Designing a nanobody against a DUF190 domain-containing protein

The target is a DUF190 domain-containing protein from Aciditerrimonas ferrireducens: MATAVERRGGECERARRLVVYATEEDRVGKEPLWSWLVEQARELGLAGATVWRGVDGLGRSGRLRSDRFPDADDGFPMVVEVVDAAERIGRLLEELVAVEPDVLATLEEVDLYRPEAPSHPLDESGDH

The starting nanobody, numbered sequentially along its chain: QVQLVESGGGVVQAGGSLRLSCAASGSTGYILGEAWYRQAPGNVRRLVAAISKSDSVTNYEDSVRGRFTISRDNAENTVSLQMNSLKPEDTAIYYCNVFLLDDGVIRLGRSWGQGTQVTVSS

In silico complex, binder last:
């Protein structure tokens, strides 16, 4: 009996967490780096990306952040987080490193839990 | 470690062209992309050009954009830098390297070696 079905979701699966530490002023061409990353994640089919705007930080230049009157600093910190399968994170990293090889980023292996609609996983061996 | 051999340097008149080549062997880990760097006397080594593994993304230092082209030949396992409209300011030792993902760490594939000298006379 043919019982093979996609066995994702509703289980913990190994995933990779990428965190990119950028600023408002980091660019790829004319686009902010954080915006470029979100778009590349979407184009590569990643499930999502989260961007956080930091309220303060110390950049590589050492300048103080600006409140409401921007000056010559790097702007506020912009942190981009992506959690997905290792191969999709790898493809995103290939693009990122080519455009910004000096970027500060961290990688971490995680177990990703997602609730899921019913499926017929092979580990249950499952026709009736 | 990755083994990388640069070649193709030489002496050329301003306005001329050269093509550098980098042959890779002994690869370990997941290659994210390749890059060319250069170092002029008394200066730090700086990125010249980079290409992603899928070659969907290329990046160039502003001073070489439009004059230099990075490319990869997957059949020969080589990365090339075509340098056109050369200027005396392009005089430097040129080095290639790779970006690796190795056990969750992004790193260069090797320590810097001898490189290949490019000299552009006016």
């Amino acid at each position: 009996m043919a019982t093979a079905v996609e066995r994702r979701g509703g289980e913990c699966e190994r995933a990779r967490r990428l965190v990119v530490y950028a600023t408002e002023e980091d660019r790829v061409g004319k686009e902010p780096l954080w915006s470029w990353l979100v778009e590349q994640a979407r184009e590569l089919g990643l499930a999502g990306a989260t961007v956080w705007r930091g309220v303060d930080g110390l950049g590589r230049s050492g300048r103080l952040r600006s409140d409401r009157f921007p000056d010559a600093d790097d702007g506020f910190p912009m942190v981009v987080e992506v959690v997905d399968a290792a191969e999709r994170i790898g493809r995103l990293l290939e693009e990122l490193v080519a455009v910004e090889p000096d970027v500060l980023a961290t990688l971490e292996e995680v177990d990703l839990y997602r609730p899921e609609a019913p499926s017929h996983p092979l580990d249950e061996s499952g026709d009736h | 470690q990755v083994q990388l051999v640069e070649s193709g340097g030489g002496v050329v008149q301003a306005g001329g062209s050269l093509r550098l080549s980098c042959a890779a062997s002994g690869s370990t880990g997941y290659i994210l992309g390749e890059a060319w760097y250069r170092q002029a006397p008394g200066n730090v080594r700086r990125l010249v050009a980079a290409i992603s593994k899928s070659d969907s993304v290329t990046n160039y230092e502003d001073s070489v954009r439009g004059r230099f082209t990075i490319s990869r030949d997957n059949a020969e396992n080589t990365v090339s830098l075509q340098m056109n409209s050369l200027k005396p300011e392009d005089t430097a030792i040129y080095y290639c390297n790779v970006f690796l993902l190795d056990d969750g760490v992004i790193r260069l594939g090797r320590s810097w070696g001898q490189g290949t000298q490019v000299t552009v006379s006016s």

Every structure and binding outcome here is a computed prediction, and none has been measured.

1. Might the nanobody's A50F+S52N variant be expected to bind more poorly? Prediction: yes, far more poorly. In the starting design, CDR2 residues A50 and S52 rest against A98 and E94 on a target helix. The variant has no reliable bound structure. Both replacements are larger, so crowding is plausible, though neither can be singled out. The starting sequence remains the working design.

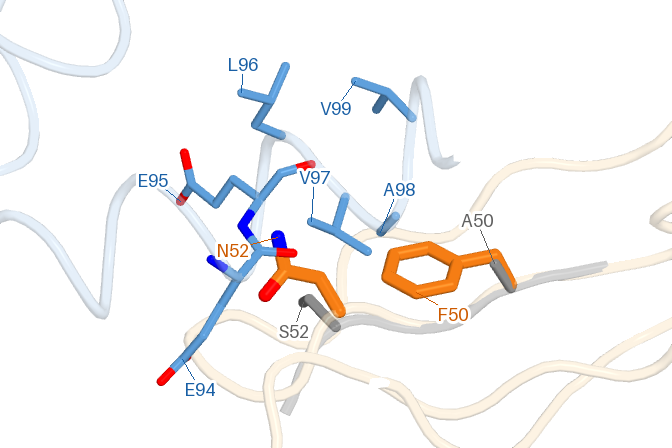
A50F+S52N overlaid on the earlier pose near target E94 and A98, with old side chains gray, new ones orange and target residues blue. The close-ups each come from a single predicted structure, whose polar contacts are dashed; the description keeps to bonds found in a majority of the models.

2. How would you rate G33A, in CDR1, as a change to binding? Prediction: beneficial, most likely. Glycine makes no steady contact, whereas alanine touches target A98. The added methyl group probably fills a small nonpolar gap, and may also stiffen the backbone. G33A joins the working design.

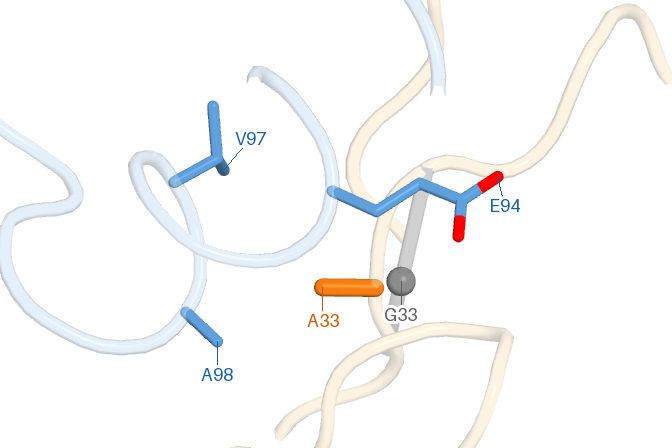
G33A beside target E94, V97 and A98.

3. Would E34S+K53N make a stronger or weaker binder? Prediction: stronger. Position 34, in CDR1, has no lasting target contact either way, and N53 in CDR2 lies against target E94 as lysine did. Elsewhere, the binder's Y30 gains packing against target G90 and E94. The benefit may be indirect, and cannot be assigned to either mutation. Both are carried forward.

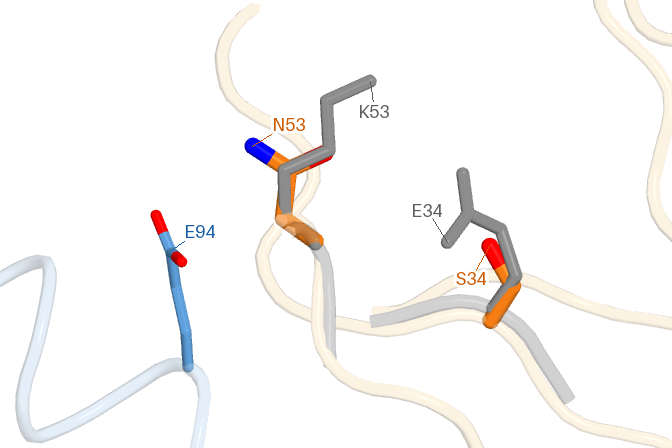
E34S+K53N with target E94.

4. Should we expect poorer binding from A33I+F99L? Prediction: yes, much poorer. The binder's A33 meets target A98, while F99 in CDR3 covers target V97 and P101. With both changed, no convincing complex emerges. Isoleucine may overfill one space, or leucine may cover less than the flat ring does. Neither is kept.

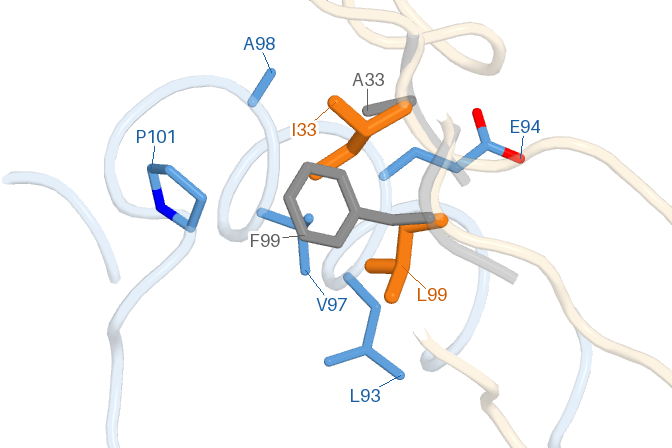
A33I+F99L overlaid on the earlier pose near target V97, A98 and P101.

5. How do you rate S52I+S54N in CDR2? Prediction: very harmful, most likely. The binder's S52 sits against target E94, which S54 only grazes, and the variant cannot be placed with confidence. This second setback with a larger residue at 52 suggests limited room, although S54N could contribute. The working design stands.

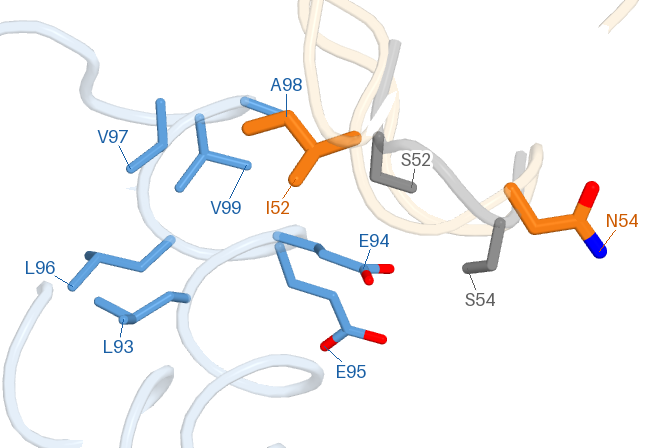
S52I+S54N overlaid on the earlier pose near target E94 and E95.

6. With Y30K+L108Q, is the binder stronger or weaker? Prediction: much weaker. Y30, in CDR1, packs against target G90 and E94, hydrogen bonding to the former's backbone and to the glutamate. Lysine offers only a salt bridge to E94, probably a poor exchange. Position 108 in CDR3 stays off the target, while the binder's L101 replaces I106 against target L107. The pair is dropped.

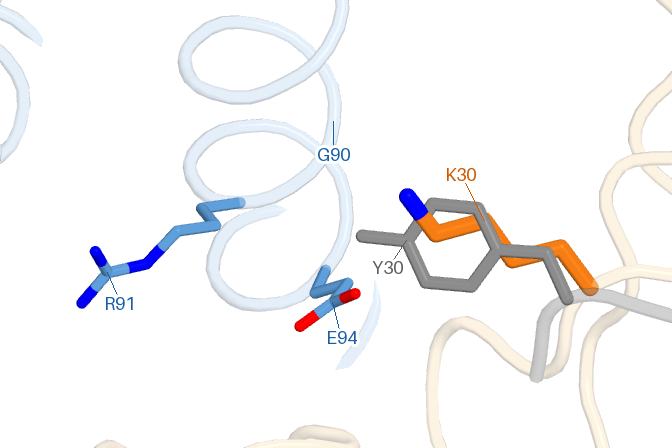
Y30K beside target G90, R91 and E94.

7. Might Y30N+S52F bind more poorly? Prediction: yes, by a wide margin. No dependable pose is found, so we can reason only from the old contacts. Asparagine may be too short to bridge target G90 and E94 as tyrosine does, and phenylalanine may crowd the spot where serine meets E94. We keep the working design.

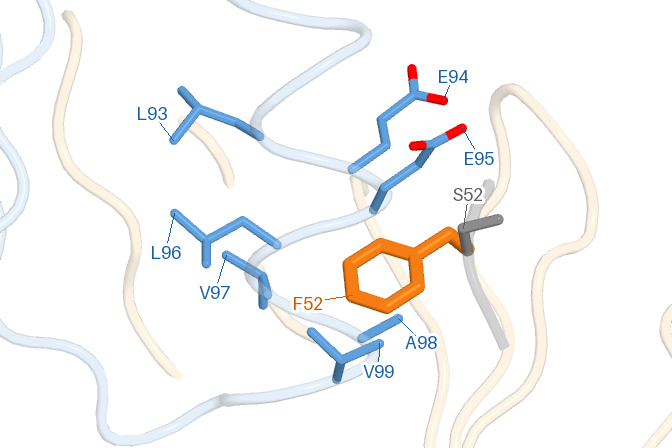
S52F overlaid on the earlier pose along target residues L93 to V99.

8. What rating would you give G109N in CDR3? Prediction: neutral, most likely. Neither glycine nor asparagine holds a contact with the target, which fits the similar outcome. The glycine stays.

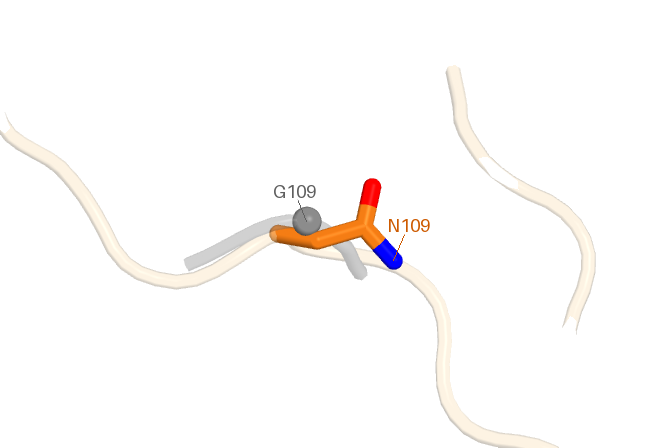
G109N, with no target residue close enough to draw.

9. Would you call G104L+L108Q, both in CDR3, stronger or weaker? Prediction: stronger. G104 only brushes target L107, but leucine settles against R16, L107, E108 and E109 on the target's strands. Even charged residues have nonpolar stems that a leucine can cover. The binder's D103 gains a backbone hydrogen bond to R16, while I106 leaves L107. Position 108 still makes no steady contact, so L104 is the likelier contributor, though it is not tested alone. Both mutations enter the working design.

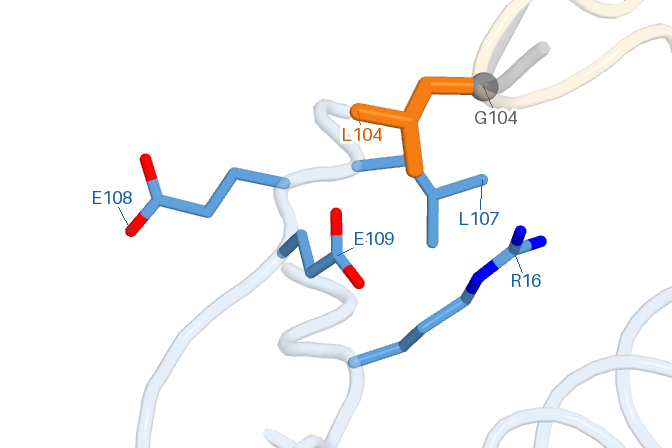
G104L against target R16, L107, E108 and E109.

10. Is A33V+F99Y likely to bind more poorly? Prediction: yes, poorer binding is expected. Valine keeps target A98 and adds V97, tyrosine retains the phenylalanine's contacts with V97 and P101, and the binder's V57 now reaches A98. These contacts do not explain the decline. Extra bulk at 33 or a hydroxyl on a nonpolar patch might, and neither mutation is retained.

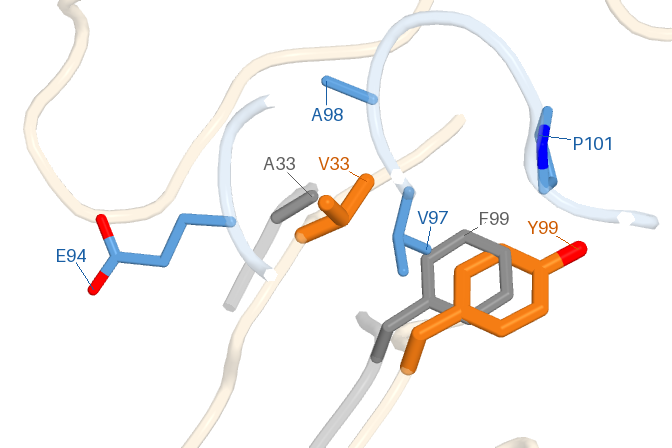
A33V+F99Y near target V97, A98 and P101.

11. How would you judge Y30K+N53R? Prediction: harmful, most likely. Arginine lies against target E94 just as asparagine does, but K30 has no steady contact, forfeiting tyrosine's packing and hydrogen bonds at G90 and E94. That loss is the likelier cause, and positive charge near a glutamate is no guarantee of a salt bridge. The working design is unchanged.

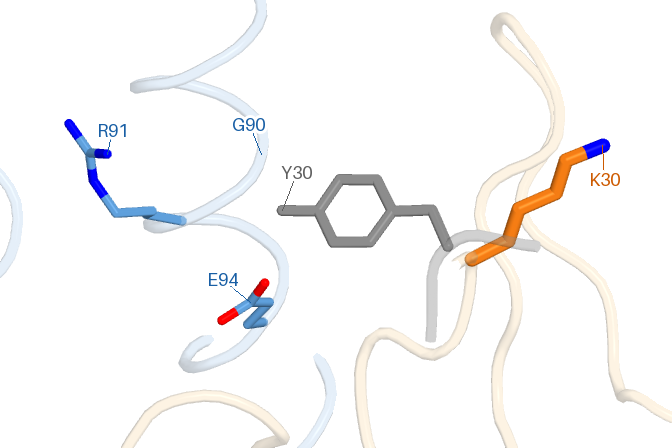
Y30K near target G90, R91 and E94.

12. Does Y30R+I106W give a stronger or weaker binder? Prediction: far weaker. Arginine forms salt bridges with target E87 and E94 and still touches G90. In CDR3, however, I106 packs against target L93 and V97, whereas tryptophan finds no steady contact. The binder's D103 loses its backbone bond to R16, and L104 loses R16 and E108, although A33 gains V97. The bulky ring may unseat CDR3, and losing tyrosine may add to the cost. Neither mutation stays.

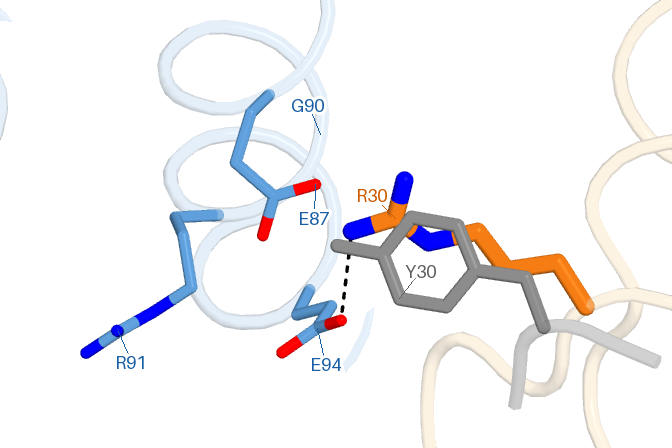
Y30R beside target E87, G90, R91 and E94.

13. Might S54F+L104Q be expected to bind more poorly? Prediction: yes, considerably so. The model settles on no trustworthy complex. Polar glutamine may be a poor substitute for leucine against target R16 and L107 to E109, while phenylalanine puts a large ring where serine skims target E94. Either could be responsible, and both are set aside.

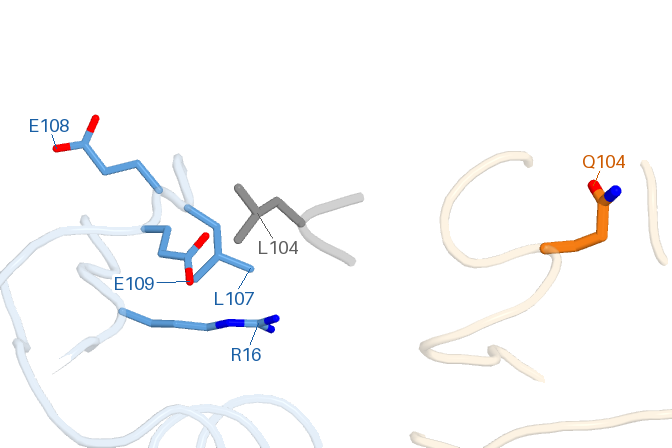
L104Q overlaid on the earlier pose near target R16, L107, E108 and E109.

14. How would you rate L32W+S54N? Prediction: very harmful, most likely. L32, in CDR1, nestles against target L93 and E94, and tryptophan may be too large for that place. With no reliable pose, this remains a guess, especially as S54N also appears in the much weaker prediction for design 5. The working design holds.

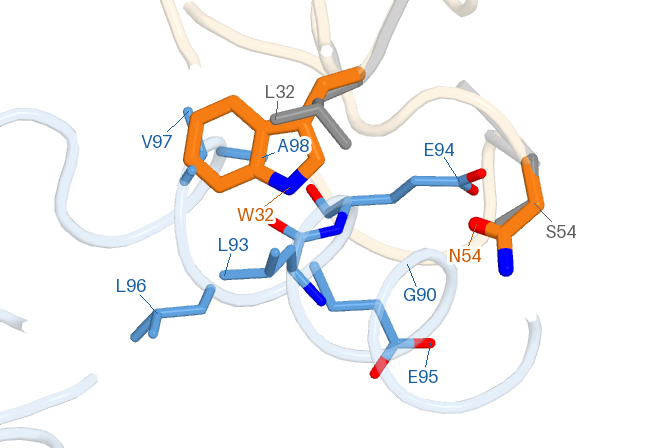
L32W+S54N overlaid on the earlier pose near target L93, E94 and V97.

15. Is Y30F+V57E stronger or weaker? Prediction: much weaker. Phenylalanine lacks the hydroxyl that tyrosine can offer for hydrogen bonding at target G90 and E94. In CDR2, V57 rests on target E95, so glutamate there would bring like charges together. Both explanations are plausible, but the variant's placement is too uncertain to separate them. Neither is adopted.

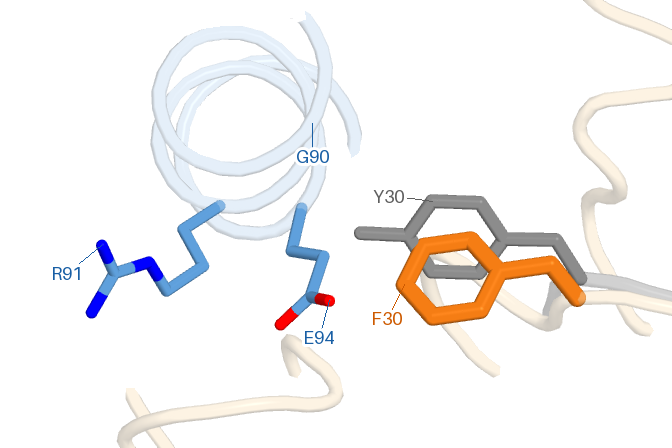
Y30F overlaid on the earlier pose near target G90, R91 and E94.

16. Would you expect L32Q to bind more poorly? Prediction: yes, far more poorly. Glutamine keeps contact with target E94 but loses L93. The binder's Y30 also loses its hydrogen bonds and its packing against G90, although A33 picks up V97. This single mutation suggests that leucine both covers a nonpolar spot and helps position the tyrosine. L32 stays.

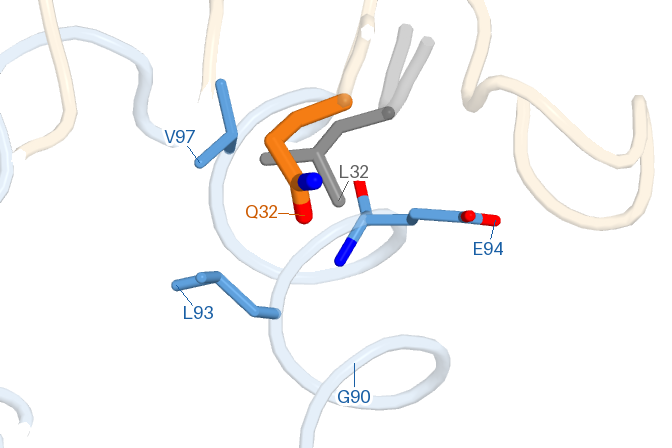
L32Q near target G90, L93, E94 and V97.

17. How do you rate S52N+S56K in CDR2? Prediction: very harmful, most likely. S52 sits against target E94 and S56 hydrogen bonds to target E95. Lysine might seem suited to these acidic neighbours, yet no credible binding mode results. Crowding at 52 again fits, as does losing serine's short hydrogen bond. Both serines remain.

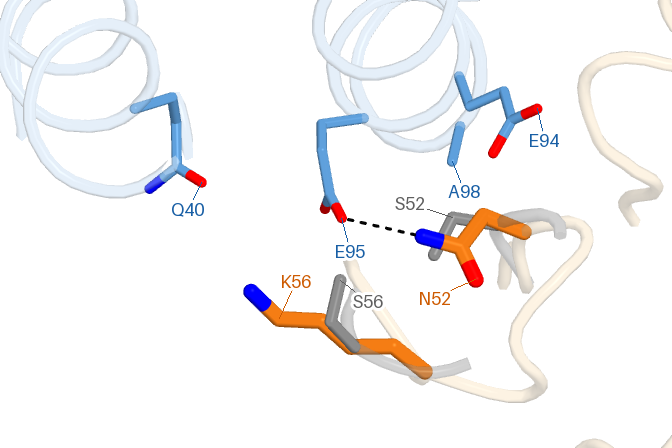
S52N+S56K near target Q40, E94, E95 and A98.

18. Would L32N+I106V be a stronger or weaker binder? Prediction: far weaker. The binder's L32 and I106 both touch target L93, and also meet E94 and V97, respectively. The variant has no well-defined pose. Shortening both and making one polar probably leaves the helix poorly covered, in keeping with L32Q, though valine's share is unknown. The pair is not kept.

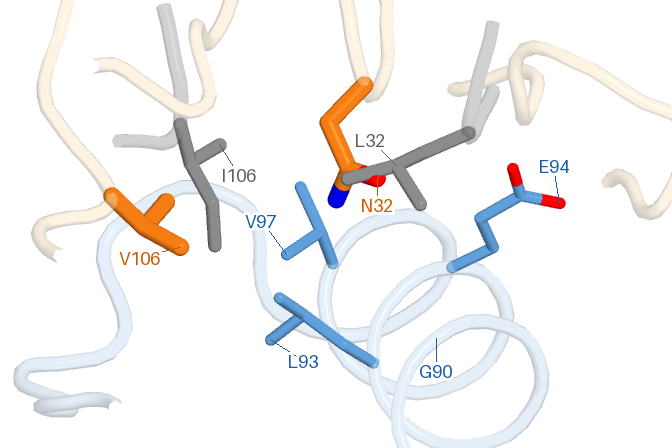
L32N+I106V near target L93, E94 and V97.

The best overall is design 9, which carries G33A+E34S+K53N+G104L+L108Q and is predicted to bind far better than the start, with a confidently modelled interface: QVQLVESGGGVVQAGGSLRLSCAASGSTGYILASAWYRQAPGNVRRLVAAISNSDSVTNYEDSVRGRFTISRDNAENTVSLQMNSLKPEDTAIYYCNVFLLDDLVIRQGRSWGQGTQVTVSS

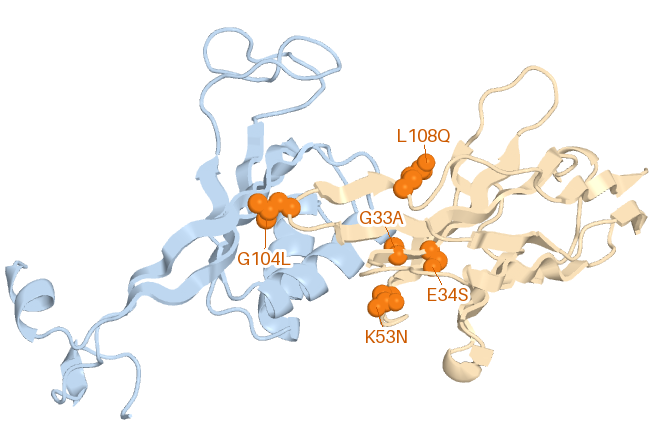
The whole final complex, with the target pale blue, the binder pale orange and side chains that differ from the start as orange spheres.

What does this target want from a binder? The predictions favor close nonpolar packing along its helix from G90 to V99: binder L32 and I106 against L93, F99 and I106 against V97, and small alanines at 33 and 50 against A98. F99 and framework L47 cover P101 in the adjoining loop. Hydrogen bonds come from uncharged side chains, with Y30 reaching target G90 and E94, S56 reaching E95, and N59 reaching the backbone of A98 and V99. On the target's strands, the predictions favor leucine at binder position 104, with D103 adding a backbone hydrogen bond and a salt bridge to R16.

They disfavor a polar residue at binder position 32, enlarging S52, going beyond alanine at 33, tryptophan at 106, and trading Y30 for a positive charge, even where salt bridges form. Of these warnings, only the one at 32 rests on a single mutation, and the others are inferred from pairs.